Interviewer: The binder, a nanobody, covers a patch of strands and neighbouring loops on an HPF/RaiA family ribosome-associated protein from an unclassified Flavobacterium.

The target sequence is: MEIITQFVRTNKNNTAQKLVTEKLELITKHFDWVIRANVIFKEDKVTYGKGKICEIILSCPGVLLFASADNESFEVAIAESIRDLEIQLHKRKSELQTF

The starting nanobody, numbered sequentially along the chain, is: QVQLQESGGGLVQAGGSLRLSCTASGRTFSKLSMGWFRQAPGKDREFVAAIDYGRGTTDNAGSVKGRFTISRDNAKNTVYLQMNSLKPEDTAVYYCAARFGSQEREEELYQYWGQGTQVTVSS

This is the structural model for those sequences.
Amino acid sequence: MEIITQFVRTNKNNTAQKLVTEKLELITKHFDWVIRANVIFKEDKVTYGKGKICEIILSCPGVLLFASADNESFEVAIAESIRDLEIQLHKRKSELQTF
Amino acid sequence: QVQLQESGGGLVQAGGSLRLSCTASGRTFSKLSMGWFRQAPGKDREFVAAIDYGRGTTDNAGSVKGRFTISRDNAKNTVYLQMNSLKPEDTAVYYCAARFGSQEREEELYQYWGQGTQVTVSS
Repeated sequence: MEIITQFVRTNKNNTAQKLVTEKLELITKHFDWVIRANVIFKEDKVTYGKGKICEIILSCPGVLLFASADNESFEVAIAESIRDLEIQLHKRKSELQTF
Repeated sequence: QVQLQESGGGLVQAGGSLRLSCTASGRTFSKLSMGWFRQAPGKDREFVAAIDYGRGTTDNAGSVKGRFTISRDNAKNTVYLQMNSLKPEDTAVYYCAARFGSQEREEELYQYWGQGTQVTVSS
């Protein structure tokens, strides 16, 4: 699976990039039909106490899956987005197995 | 997969109005923020307006503030650009764009693009 990461209005964060890559590689181990992940890390100044945003798009056959989270750190935003995507991946897998 | 199709472009006199439409295919329109960009001959493509998914918060470029209004109709999978008080400087190809997530001014953050529609404003 190809993983493309961008940082927008925030400094490059190697820890966040490594963490999201590890989590995505782990979940693709069980969903080998996922082709690509596009990850955007953003920082938004208008959100008090938060503003670390992780957006993830998974390219799958016939559908795109999307999750986004806004939290105090990229690490928490990653965890929330990954959890959301895991739920969507399980749902999509069930759909692909239905006649 | 999202496909975007613009309509409503054409020739109009300075001071006139046009309404551009952009219709999105697919099932995800309510999750997409929509934007309008434009490219005049010999210039870089520039941001015009965007509307967020969800609550529909809007953002307009300074050059069109007060003259252009972006809106959306989720039931019709359509975004609109109402262009009033048109000037010759508004002559450009207008592009509809879509992205997952909140609205952005940066064209590189938009995942889907229409073919463009020509707007020509004569003096």

What does that surface offer?

Designer: Its strands present nonpolar V8, I40, I57, L64 and F66 alongside polar Q6 and charged K42 and E55, while a loop supplies R9. The binder meets them with CDR3. All structures here, and every judgement that binding rises, falls or holds, are computed rather than measured. Each mutant is compared with its parent, the best design so far.

Interviewer: Does E104D reduce the binder's affinity for the target?

Designer: No, predicted affinity increases, and this mutant becomes the parent. Like the glutamate, D104 forms salt bridges with the target's R9 and K42, though it also lies near the like-charged D44. The contacts don't explain the gain; perhaps the shorter side chain holds its charge in place with less flexibility to lose.

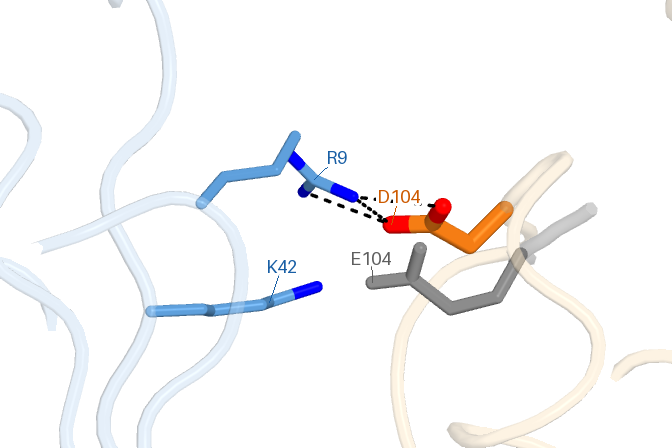
E104D is shown with target R9 and K42, with the old side chain gray, the new one orange and target residues blue. These views use one predicted model apiece and draw its polar contacts as dashes; the discussion ignores those that don't recur across predictions.

Interviewer: Can you tell me whether F100P improves or worsens binding?

Designer: It worsens predicted binding. The binder's F100 rests against the target's I57, L64 and F66. Proline keeps I57 and L64 but loses F66, so thinner coverage of this nonpolar patch may be the cost.

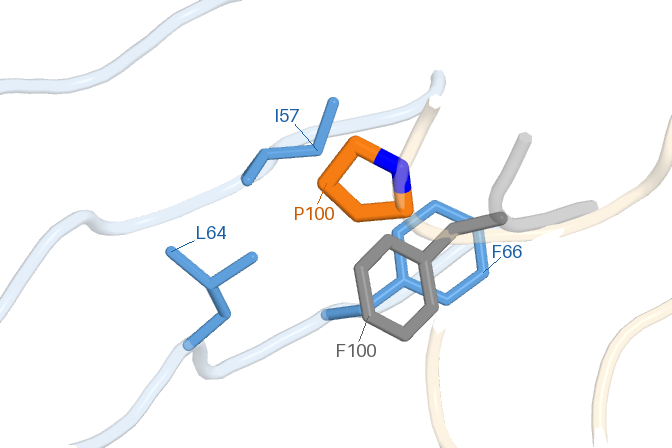
F100P is shown with target I57, L64 and F66.

Interviewer: Could F100I give the binder a tighter hold?

Designer: No, the modelled hold is looser. Isoleucine keeps the target's L64 and F66 but misses I57, as the binder's Q111 now does too. Binder E106 gains contact with target V8, apparently without making up for it. Being hydrophobic doesn't seem sufficient here.

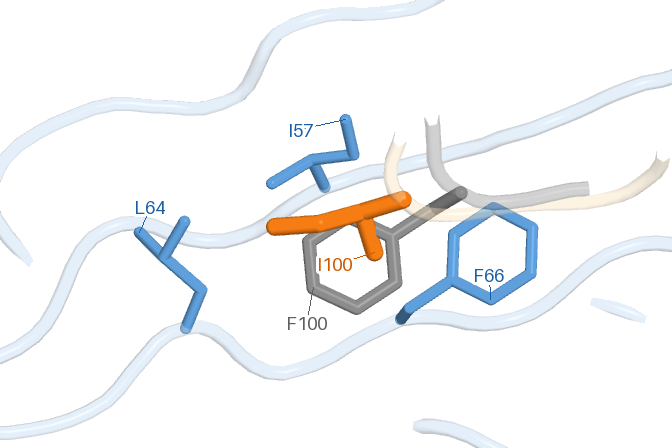
F100I is shown with target I57, L64 and F66.

Interviewer: Good or bad for binding: F100Y, Q111N and Y112F together?

Designer: Very bad, in the prediction. Y100 keeps the target's I57 and L64 but loses F66. The shorter N111 leaves I57, F112 gives up a faint touch on L64, and binder E108 comes off target V8. The loss of packing is widespread, and I can't assign it to one substitution.

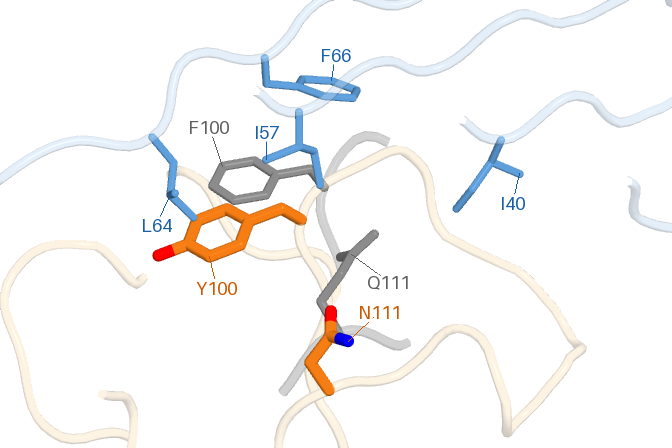
F100Y and Q111N are shown with target I40, I57, L64 and F66.

Interviewer: I'm tempted to drop the mutant with R99Y, F100R and G101I from the panel. Would that mean missing a better binder?

Designer: No, drop it; predicted binding falls steeply, and the binder has no reliable placement. Tyrosine can't replace R99's salt bridge to the target's E55, arginine brings charge to a nonpolar site, and isoleucine adds bulk where glycine grazed E55 and F66. Any of these could contribute.

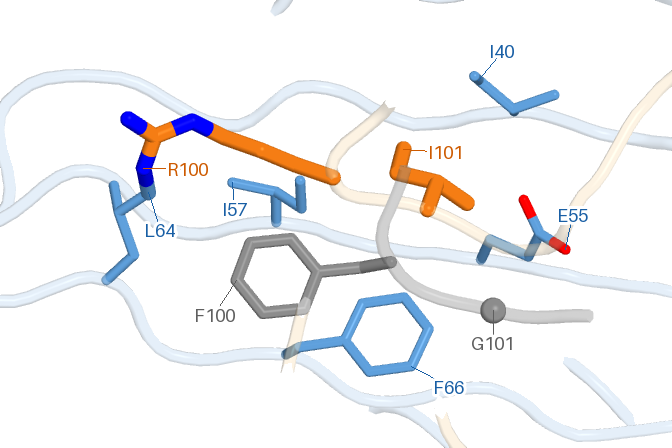
F100R and G101I are shown with target I40, E55, I57, L64 and F66.

Interviewer: Do F100L, E108S and Q111I together reduce affinity?

Designer: No, computed affinity rises, and all three carry into the new parent. L100 retains the target's I57, L64 and F66, while I111 sets a nonpolar side chain against I57. S108 trades glutamate's contact with target V8 for a hydrogen bond to Q6, and binder E106 takes up V8. The chemistry looks well matched, but the credit belongs to the set.

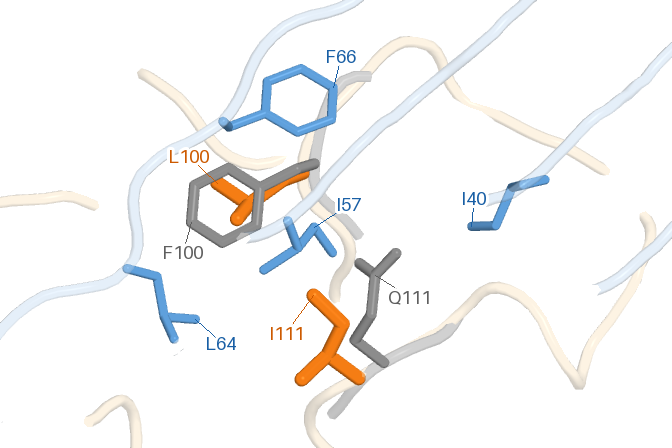
F100L and Q111I are shown with target I40, I57, L64 and F66.

Interviewer: Does combining E106M, L109P and I111L improve or worsen binding?

Designer: It is predicted to worsen it greatly, leaving the binding arrangement uncertain. In the parent, E106 lies against the target's V8, L109 against V8 and I40, and I111 against I57. Proline could both remove packing and distort the loop, though all three supports change at once.

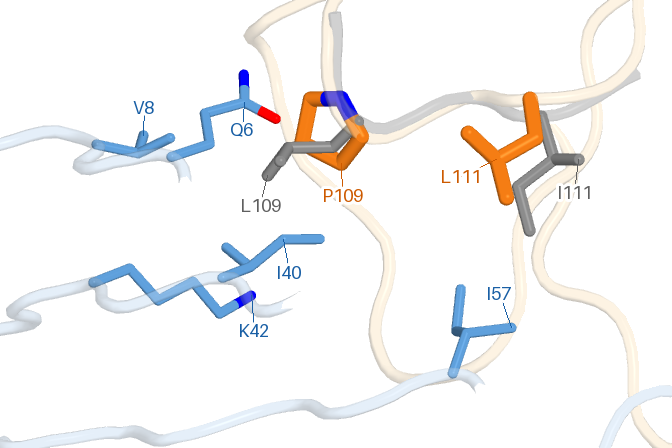
L109P and I111L, laid onto the parent's pose, are shown with target Q6, V8, I40, K42 and I57.

Interviewer: Could G54N, L100F and D104E tighten the hold?

Designer: No, the expected hold is far looser. Position 54, in CDR2, stays off the target, F100 covers the same patch as leucine, and E104 keeps its salt bridges while leaning on target K42. Binder S102 even gains a hydrogen bond to K42. However, E106 loses the target's V8, S108 loses Q6 and L109 loses I40, suggesting that this stretch of CDR3 sits less well.

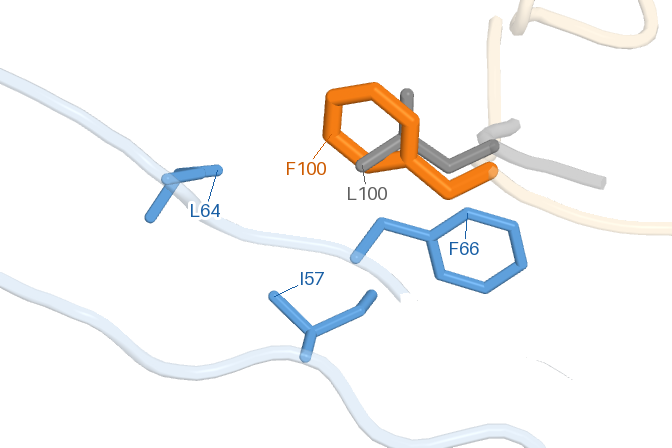
L100F is shown with target I57, L64 and F66.

Interviewer: Good or bad for binding: D104E alone?

Designer: Bad, according to the prediction. The salt bridges to the target's R9 and K42 survive, but binder E106 again leaves V8 and S108 loses its bond to Q6. With the charge unchanged, I infer that the extra length suits the surrounding loop less well.

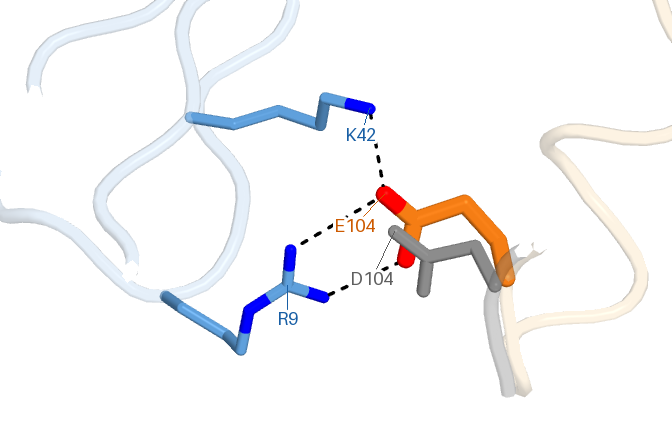
D104E is shown with target R9 and K42.

Interviewer: Would I miss a better binder by dropping the mutant with T28D, L100P and Q103F?

Designer: Yes, keep it; it is predicted to bind better and becomes the parent. Neither position 28, in CDR1, nor 103 touches the target steadily, before or after. P100 gives up the target's L64 but holds I57 and F66, whereas the earlier proline missed F66. Its fit may depend on the neighbouring sequence, but the contacts don't reveal which substitution brings the gain.

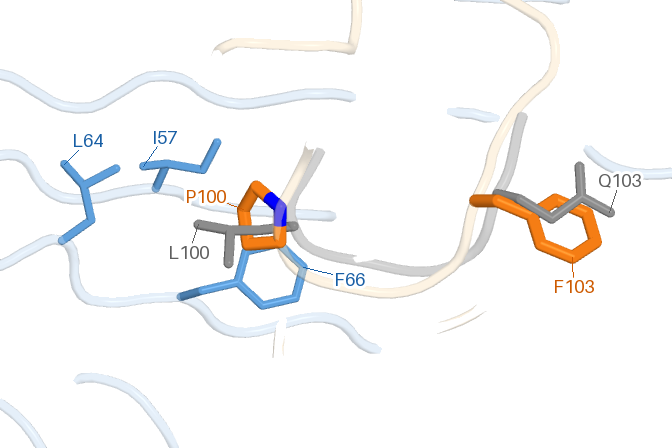
L100P and Q103F are shown with target I57, L64 and F66.

Interviewer: Does P100D reduce affinity?

Designer: Yes, predicted affinity drops sharply. Proline's packing on the target's I57 and F66 gives way to glancing contact with I57 and L64, and the binder shifts position. A carboxylate is costly to strip of water, and this nonpolar patch probably offers nothing in return.

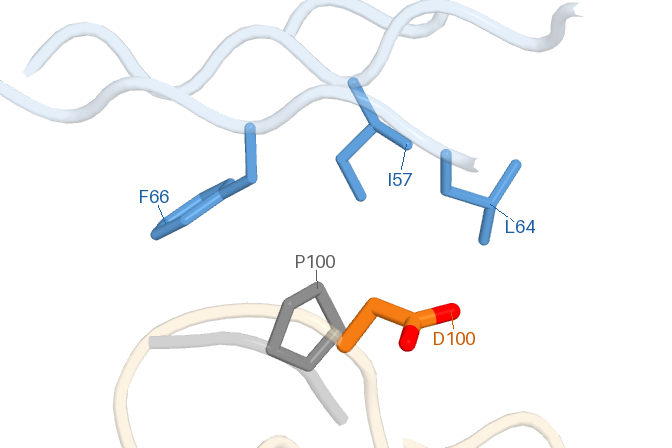
P100D is shown with target I57, L64 and F66.

Interviewer: Do M34I, D104E and E106D together improve binding or worsen it?

Designer: They worsen modelled binding. Position 34, in CDR1, has no stable target contact either way. E104 keeps its bridges to the target's R9 and K42, while the shorter D106 loses V8. That fits the earlier preference for aspartate at 104, so I can't separate out any cost of E106D.

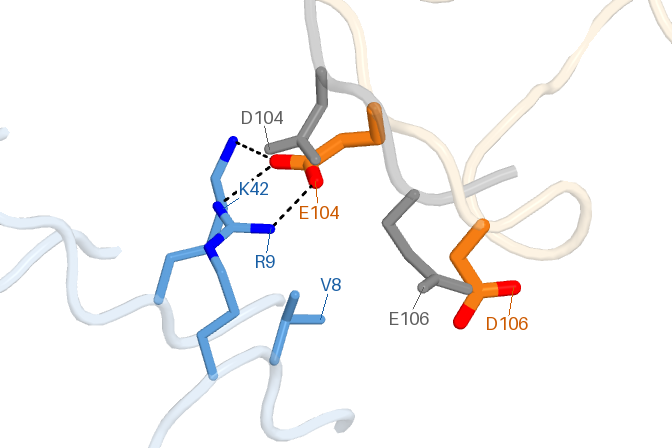
D104E and E106D are shown with target V8, R9 and K42.

Interviewer: Could R99K, S108E and Y112L give a tighter hold?

Designer: No, a much looser one is predicted, with no dependable model of the complex. Lysine keeps the charge but may not reproduce R99's pairing with the target's E55. Glutamate replaces the small serine that bonds to Q6, and leucine replaces a tyrosine that brushes L64. Their separate effects are unknown.

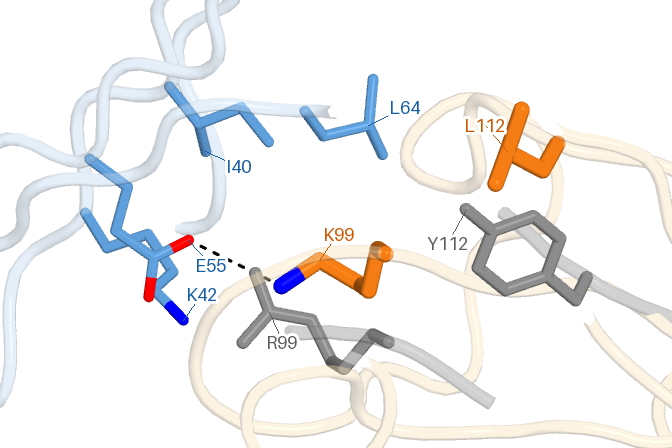
R99K and Y112L are shown with target I40, K42, E55 and L64.

Interviewer: Good or bad for binding: P100T, G101L and I111E?

Designer: Very bad, as computed, and the binder's position becomes unclear. In the parent, P100 sits on the target's I57 and F66, G101 skims F66, and I111 now only skims L64. Added polarity near those residues could be unfavorable, as could losing glycine's small size and backbone freedom.

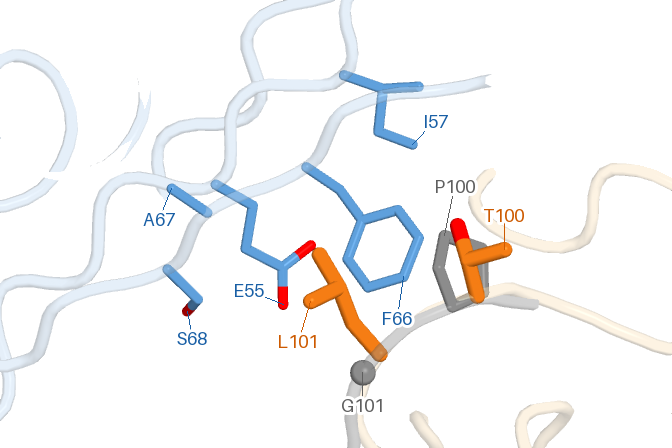
G101L and P100T are shown with target E55, I57, F66, A67 and S68.

Interviewer: Suppose I leave out the mutant with D104N, S108D and L109Y. Am I missing a better binder?

Designer: No, expected binding declines severely, and no convincing pose emerges. Asparagine removes the charge that pairs with the target's R9 and K42, aspartate replaces the hydroxyl that bonds to Q6, and tyrosine may crowd the site on V8 and I40. Each is a plausible cause, but none is isolated.

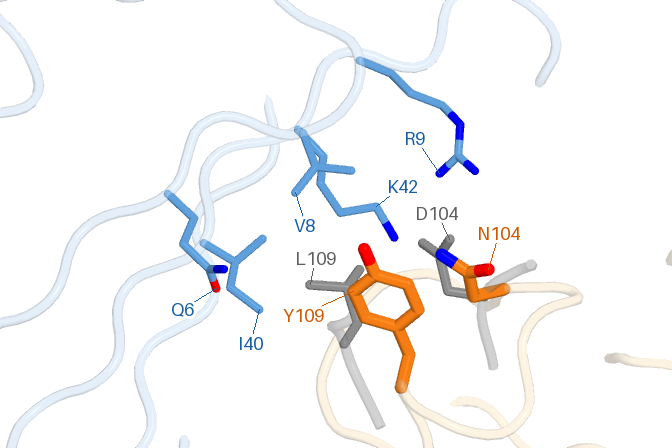
L109Y and D104N are shown with target Q6, V8, R9, I40 and K42.

Interviewer: Does G54N by itself reduce affinity?

Designer: No, predicted affinity stays about the same, and the parent is kept. Neither glycine nor asparagine at this CDR2 position engages the target, which fits a neutral result.

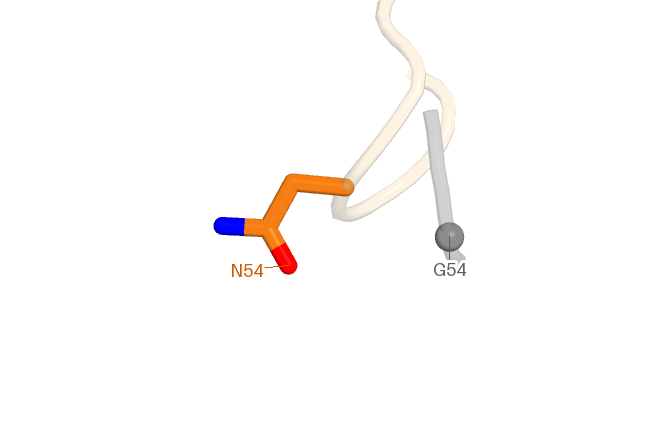
G54N is shown, with no target residue close enough to be drawn.

Interviewer: Which design comes out best overall?

Designer: The one carrying T28D, F100P, Q103F, E104D, E108S and Q111I. It is predicted to bind far better than the start, with moderate confidence in the modelled interface.

Its sequence is: QVQLQESGGGLVQAGGSLRLSCTASGRDFSKLSMGWFRQAPGKDREFVAAIDYGRGTTDNAGSVKGRFTISRDNAKNTVYLQMNSLKPEDTAVYYCAARPGSFDREESLYIYWGQGTQVTVSS

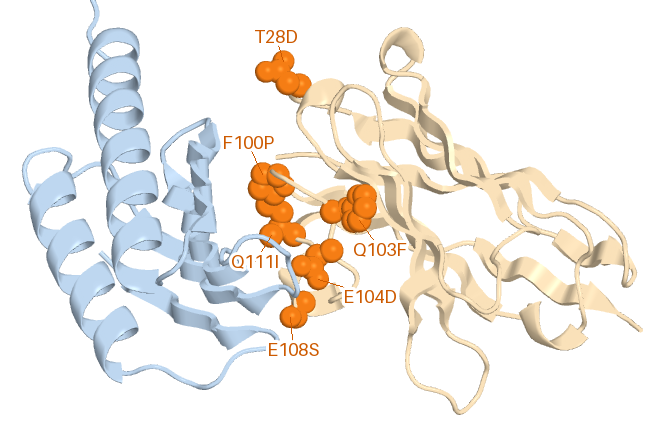
The whole final complex is shown with the target pale blue, the binder pale orange and side chains that differ from the start as orange spheres.

Interviewer: So what does this target want from a binder?

Designer: The predictions favor a CDR3 that combines paired charges with nonpolar packing. Binder 104 should be acidic to meet the target's R9 and K42, with aspartate preferred to glutamate. Binder 100 should be nonpolar and reach both I57 and F66, as leucine or proline can in suitable surroundings.

The favored design also has R99 paired with the target's E55, a small hydroxyl at 108 bonding to Q6, L109 on V8 and I40, E106 on V8, and CDR1's R27 against V63. None of these is changed alone, so their individual importance is less certain.

The clearest things to avoid are aspartate at 100 and a longer acid at 104. Combinations that replace R99 or L109, or add bulk at G101, also fare badly in the predictions.